Student: The target is an AraC-type DNA-binding protein from Bacteroidota. Its site is mostly helical, with nonpolar patches among charged side chains.

Target sequence: MAIPQKIITRKDEITAKFFDLLERHFEEILSGKCDKMYKIKDFAALLFIHPTHFSNTIKLTTGYSPCHFAEERTMVEARKMLSETPLSIAEISYKLTFNEPTNFTKFFKSFEGVTPKQFRKKL

Starting minibinder: SKIRLNWRERRELFYRLLRKLKRVFAELRATDDEEEAERLSRKVKRIIKMMGDALTGAPAEEALN

Predicted structure:
Amino acid sequence: MAIPQKIITRKDEITAKFFDLLERHFEEILSGKCDKMYKIKDFAALLFIHPTHFSNTIKLTTGYSPCHFAEERTMVEARKMLSETPLSIAEISYKLTFNEPTNFTKFFKSFEGVTPKQFRKKL
Amino acid sequence: SKIRLNWRERRELFYRLLRKLKRVFAELRATDDEEEAERLSRKVKRIIKMMGDALTGAPAEEALN
């Protein structure tokens, strides 16, 4: 006999699918298969829901916006490249789909509190 | 008690939790038992919270049982 529909909430299902989609998206970015970071509307379209519903769902289940997760995921990869590779700041910025290295530096500093160059020096 | 993880440990925790989440969803879809389904549903919610915290750098539960 089948379990009643709605034992798992739709909100939790959407959130799990988002986390999986986010990981797959970064795999494509880091391998060079994708050169553009998804926006909220792109994630929502892939999940077949309205962008507002998507954003509200992620905030409700996790306490954070989908944008915040994408930014934190970017930071994880940025720290990894800075720590483990000799890539220049410019090369890292382009691998992470920034249009210009200055945009990457500003982004990184806003999250880490120091520039990518300063972060690498402290290692 | 909670501990602070470095960014490498948080990345590994997030991936481990994602794999566990997929398994728990599969178990939830497969079960006919209402009590087991409720237990698994609560586990899903807990894993989702932990995945959010892992990515943001929030303190993680030490006893990740």

Tutor: The binder has 65 residues and meets that site with two helices. None of these designs has been made or assayed, so structures and binding effects alike are predictions. Each variant is built on, and compared with, the best design so far, called the reference.

Student: What does F25H do? Phe25, on the binder's first helix, rests against the target's Ile8, Glu13 and Ala16.

Tutor: Predicted binding is reduced. No reliable bound structure emerges, so the new contacts are unknown, but a smaller, more polar ring probably suits that patch less.

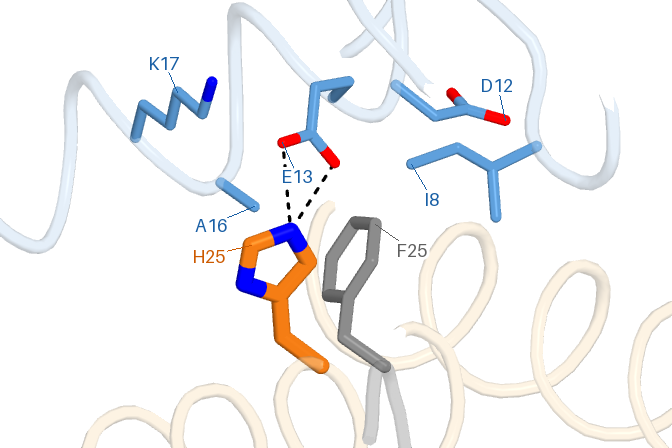
F25H near target Ile8, Glu13 and Ala16, with the old side chain gray, the new one orange and target residues blue. These views use one predicted model apiece and draw its polar contacts as dashes; some don't hold up in repeat predictions, and the text doesn't count them.

Student: And M51W, on the second helix, where Met51 lies against the target's Phe19?

Tutor: Predicted binding is sharply reduced, again without a trustworthy placement of the binder. Rigid, bulky tryptophan may not fit where flexible methionine does.

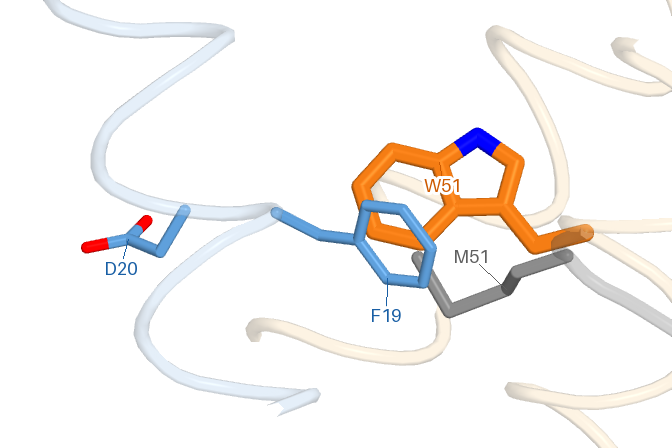
M51W beside target Phe19 and Asp20.

Student: In the first helix, Arg11 touches the target's Val76 and Lys80, pairs with Glu77 and sits near Arg73. What about R11M?

Tutor: Predicted binding is greatly improved, and this becomes the reference. Met11 keeps only the Val76 contact. Elsewhere, binder Phe25, Arg29 and Thr56 gain interactions with target Asp12, Glu13 and Tyr64, respectively. Covering Val76 without repelling Arg73 seems worth more than the lost salt bridge.

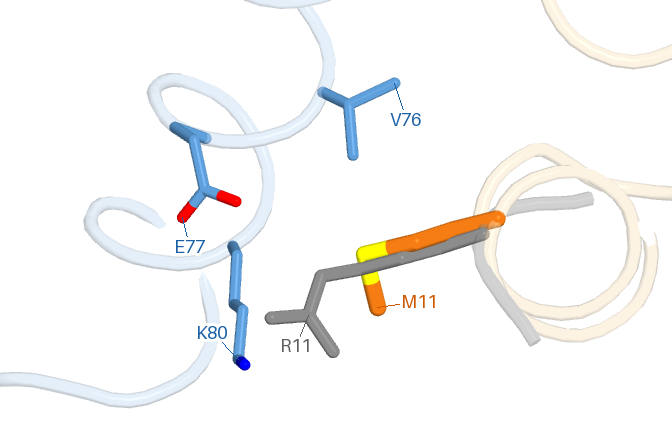
R11M with target Val76, Glu77 and Lys80.

Student: D33L changes a binder loop residue with no lasting target contact. What happens?

Tutor: Predicted binding is essentially unchanged, so Asp33 stays. Leucine finds no partner either, which probably explains the indifference.

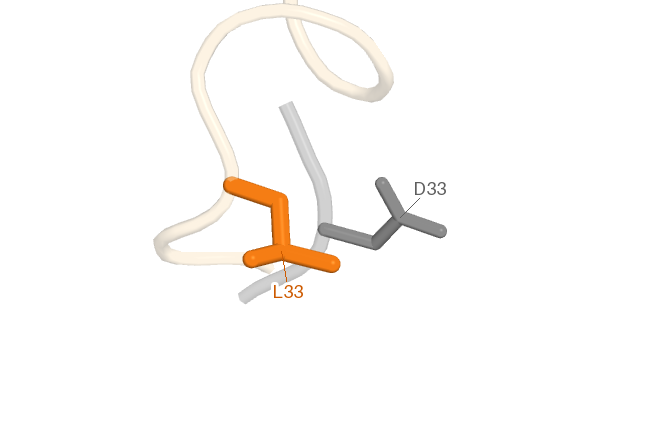
D33L, with no target residue close enough to draw.

Student: What about G52A with L55I, in the second helix? Gly52 only grazes the target's Phe19, Tyr64 and Phe69, while Leu55 leans on Phe69.

Tutor: The pair leaves predicted binding about unchanged and is not kept. Ala52 meets target Thr62, Tyr64 and Phe69, and Ile55 meets Phe69 and Arg73, but binder Thr56 loses its hydrogen bond to Tyr64. Gains and losses may cancel.

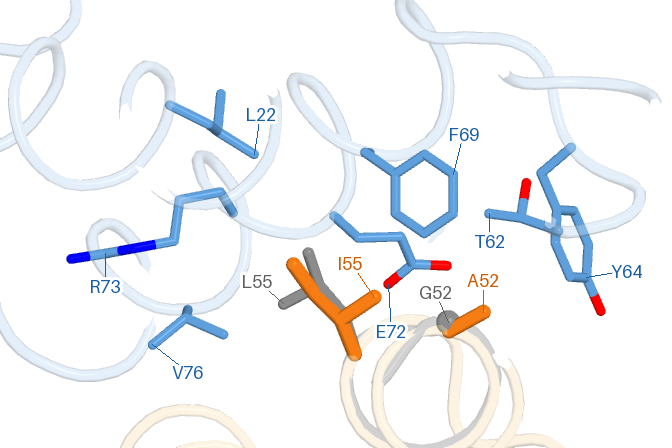
G52A and L55I near target Thr62, Tyr64, Phe69 and Arg73.

Student: And M11F with V44G? Met11 covers the target's Val76, and Val44, in the second helix, touches target Asp12.

Tutor: Predicted binding is again roughly unchanged, and the reference stands. Phe11 reaches target Arg73 as well as Val76, but Gly44 has no steady contact, and binder Tyr15 loses its hydrogen bonds to target Glu23 and Arg73. The extra packing may offset those losses.

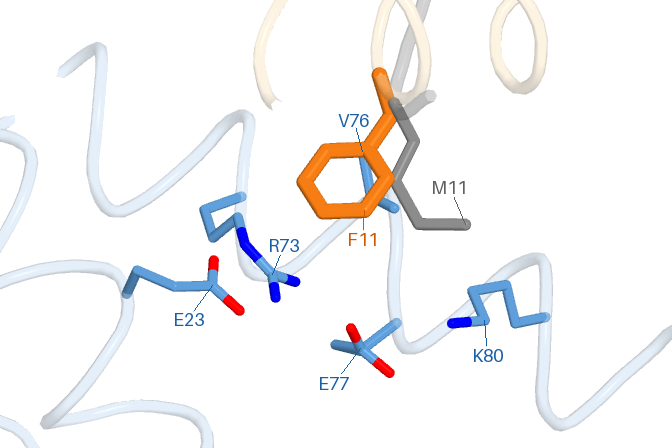
M11F among target Glu23, Arg73 and Val76.

Student: How does R29H fare with G52A? Arg29, in the first helix, forms a salt bridge with target Glu13, and Gly52 hardly reaches the target's aromatic rings.

Tutor: Predicted binding is improved, and both substitutions enter the reference. His29 makes a backbone hydrogen bond with target Lys6, and Ala52 nestles against target Thr62 and Phe69. Alanine plausibly fills a small gap and steadies the helix, though neither substitution can be credited alone.

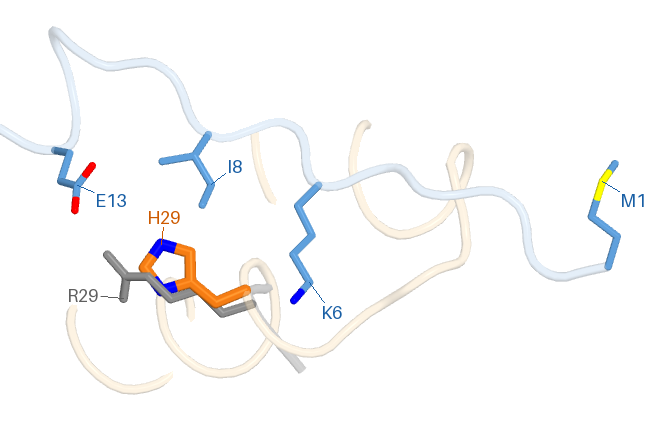
R29H near target Lys6, Ile8 and Glu13.

Student: What of L21Q with A52Q? Leu21, in the first helix, touches the target's Ala16, and Ala52 its Thr62 and Phe69.

Tutor: They leave predicted binding greatly reduced. The glutamines keep those neighbors and add hydrogen bonds to the target backbone at Ala16 and Thr62, yet binder Trp7, Lys22 and Phe25 each lose some packing. Burying polar amides in tight spaces may cost more than the new bonds repay.

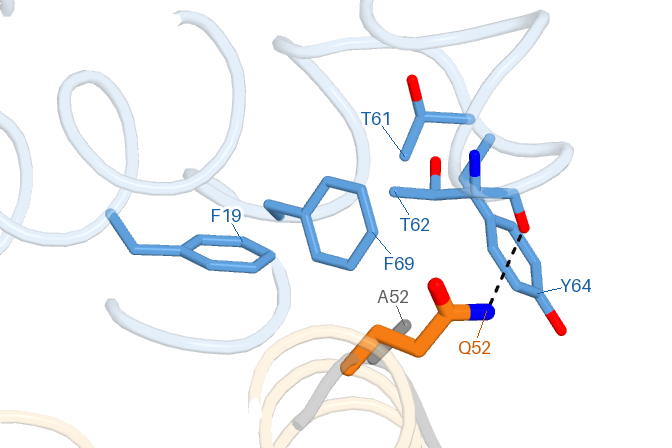
A52Q beside target Phe19, Thr62 and Phe69.

Student: And L55I alone? Leu55 now contacts the target's Phe69, Glu72 and Arg73.

Tutor: Here predicted binding is reduced. Ile55 misses Glu72, and binder Thr56 slips off Phe69. Branching near the backbone seems to fit less well, and may have masked a benefit from Ala52 when the two came together.

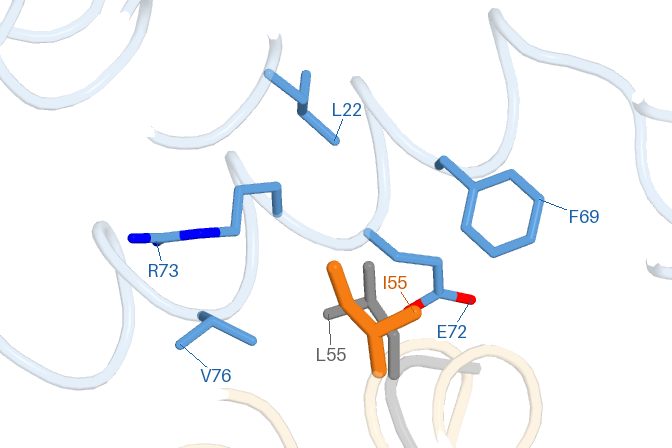
L55I with target Phe69, Glu72 and Arg73.

Student: Trp7, early in the first helix, spans the target's Val76, Arg79 and Lys80. What does W7F do?

Tutor: It reduces predicted binding. Phe7 retains Arg79 and Lys80 but not Val76, and binder His29 and Leu55 each lose a contact. The smaller ring probably covers less surface while offering nothing in return.

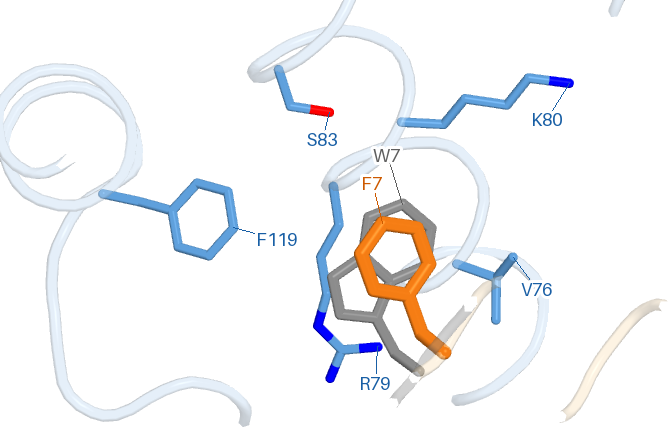
W7F near target Val76, Arg79 and Lys80.

Student: What about R8W with I48V? Arg8, in the first helix, pairs with the target's Glu84, and Ile48, in the second, rests on its Asp12 and Thr15.

Tutor: Predicted binding is strongly reduced. Trp8 lies against target Lys80 with no salt bridge, and Val48 shifts to target Thr15 and Ala16. Binder Lys45 also loses its bridge to Asp12. Losing charge pairs on both helices is a likely cause, but each substitution's share is unclear.

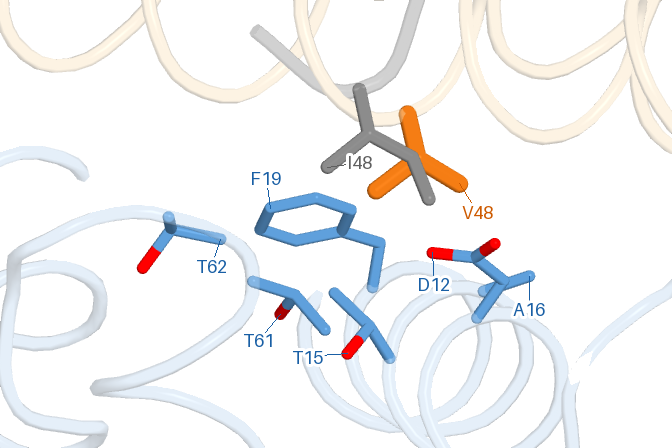
I48V beside target Asp12, Thr15 and Ala16.

Student: And W7D, replacing that ring on the target's Val76, Arg79 and Lys80 with an acid?

Tutor: Predicted binding is about unchanged, so Trp7 remains. Asp7 touches Val76 and forms a salt bridge with Arg79. That attraction, unavailable to phenylalanine, may make up for the missing ring.

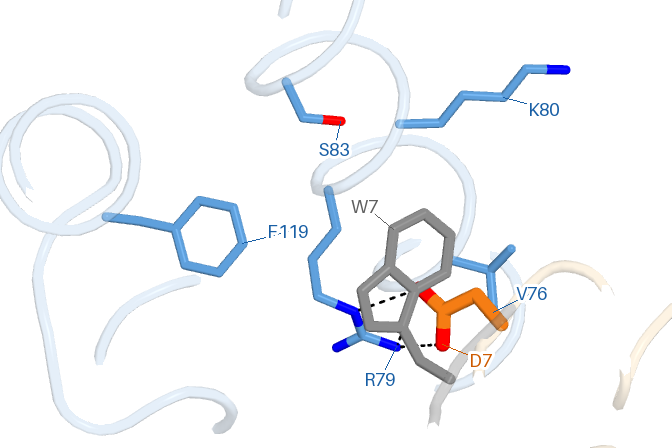
W7D with target Val76, Arg79 and Lys80.

Student: How about R8Y with L55N? Arg8 has its bridge to target Glu84, and Leu55 sits against target Phe69, Glu72 and Arg73.

Tutor: The result is reduced predicted binding. Tyr8 touches target Lys80 and hydrogen-bonds to Glu84, while Asn55 loses Arg73. A neutral hydrogen bond may not replace a charge pair, and asparagine is probably a poor neighbor for Phe69. Either could be responsible.

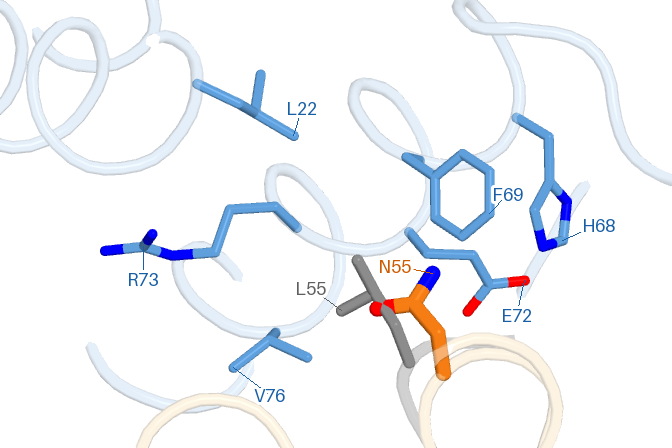
L55N near target Phe69, Glu72 and Arg73.

Student: What follows from K45R with A52E? In the second helix, Lys45 pairs with the target's Asp12, and Ala52 touches its Thr62 and Phe69.

Tutor: Predicted binding is greatly reduced. Both new residues keep the same partners, so their contacts alone don't explain it, although binder Trp7 and Leu55 lose some. I suspect the cost of burying glutamate's charge beside Phe69, but Arg45 cannot be cleared.

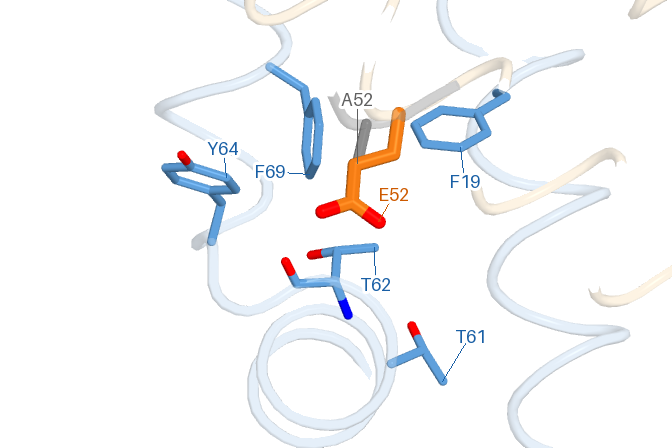
A52E among target Phe19, Thr62, Tyr64 and Phe69.

Student: And K22T with T56K? Lys22, in the first helix, bridges to target Asp20 near Arg24, while Thr56, in the second, contacts target Tyr64 and Phe69.

Tutor: This variant has much reduced predicted binding. Thr22 makes no stable contact, and Lys56 keeps Tyr64 but trades Phe69 for target His68. The lost salt bridge and a charge placed among aromatic rings could both contribute.

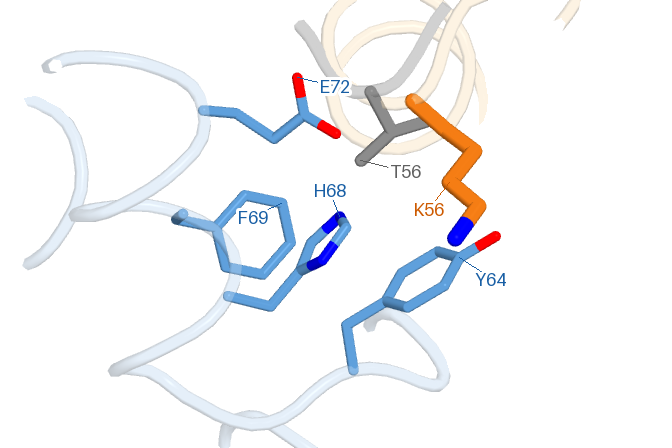
T56K beside target Tyr64, His68 and Phe69.

Student: What about W7R with Y15R? Trp7 covers target Val76, Arg79 and Lys80, and Tyr15, on the same helix, hydrogen-bonds to target Glu23 and Arg73.

Tutor: Predicted binding is nearly unchanged, and neither is kept. Arg7 forms a salt bridge with target Glu112, and Arg15 with target Glu23 and Glu77. However, they sit near the target's Arg79 and Arg73, respectively, so repulsion may cancel the attraction.

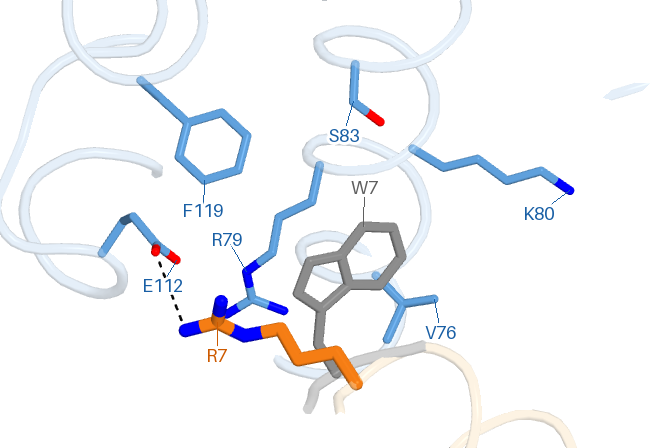
W7R near target Val76, Arg79 and Glu112.

Student: And L18Q with T56V? Leu18, in the first helix, only brushes target Ala16, Phe19, Asp20 and Glu23, while Thr56 lies against target Tyr64 and Phe69.

Tutor: Together they improve predicted binding and become the reference. Gln18 hydrogen-bonds to Asp20, and Val56 adds target His68 and Glu72 to threonine's contacts. Glutamine may suit the acidic surface, while swapping a hydroxyl for a methyl may suit the aromatic patch. Their separate contributions are unknown.

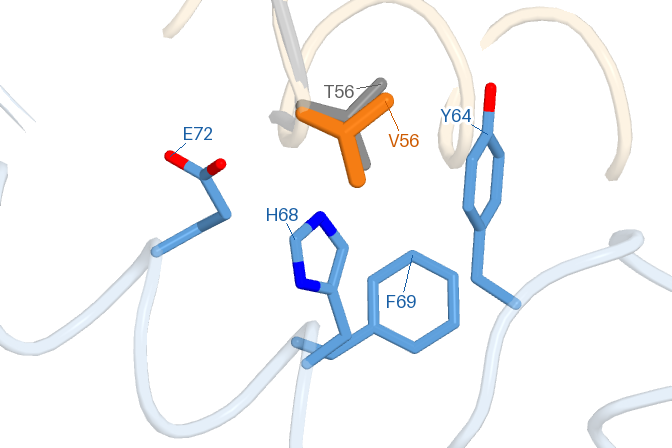
T56V with target Tyr64, His68, Phe69 and Glu72.

Student: Which design is best overall?

Tutor: That one, carrying R11M, L18Q, R29H, G52A and T56V. Its predicted binding is greatly improved over the start, and its interface is modelled with confidence.

Final sequence: SKIRLNWRERMELFYRLQRKLKRVFAELHATDDEEEAERLSRKVKRIIKMMADALVGAPAEEALN

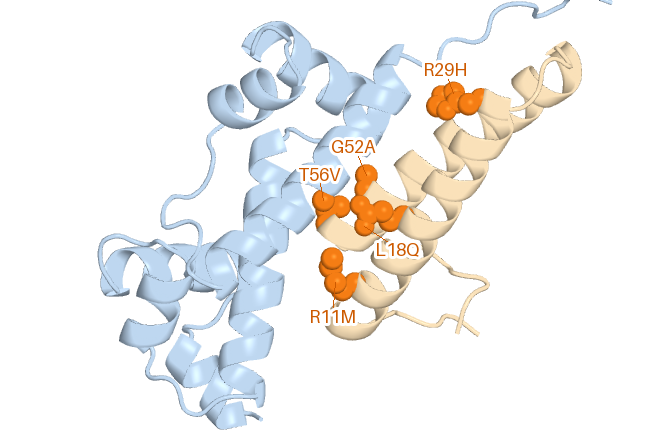
The final complex, with the target pale blue, the binder pale orange and side chains that differ from the start as orange spheres.

Student: So what does this target want from a binder?

Tutor: The predictions favor closely fitted nonpolar side chains. Single substitutions support the binder's Met11 on target Val76, Phe25 on target Ala16, Met51 on target Phe19 and Leu55 on target Phe69. Binder position 7 accepts tryptophan or aspartate beside target Arg79, but fares worse with phenylalanine.

Less directly, paired substitutions favor small Ala52 and Val56 against the target's Tyr64 and Phe69, along with polar partners for its acids: binder Arg8 for Glu84, Lys45 for Asp12, and Gln18 and Lys22 for Asp20. In the final model, binder His29 also hydrogen-bonds to target Glu13.

The predictions disfavor a bulky ring at binder position 51, histidine at 25 and isoleucine at 55. They also suggest avoiding long polar side chains at 52 and 56, and positive charge near the target's arginines unless enough attraction offsets it.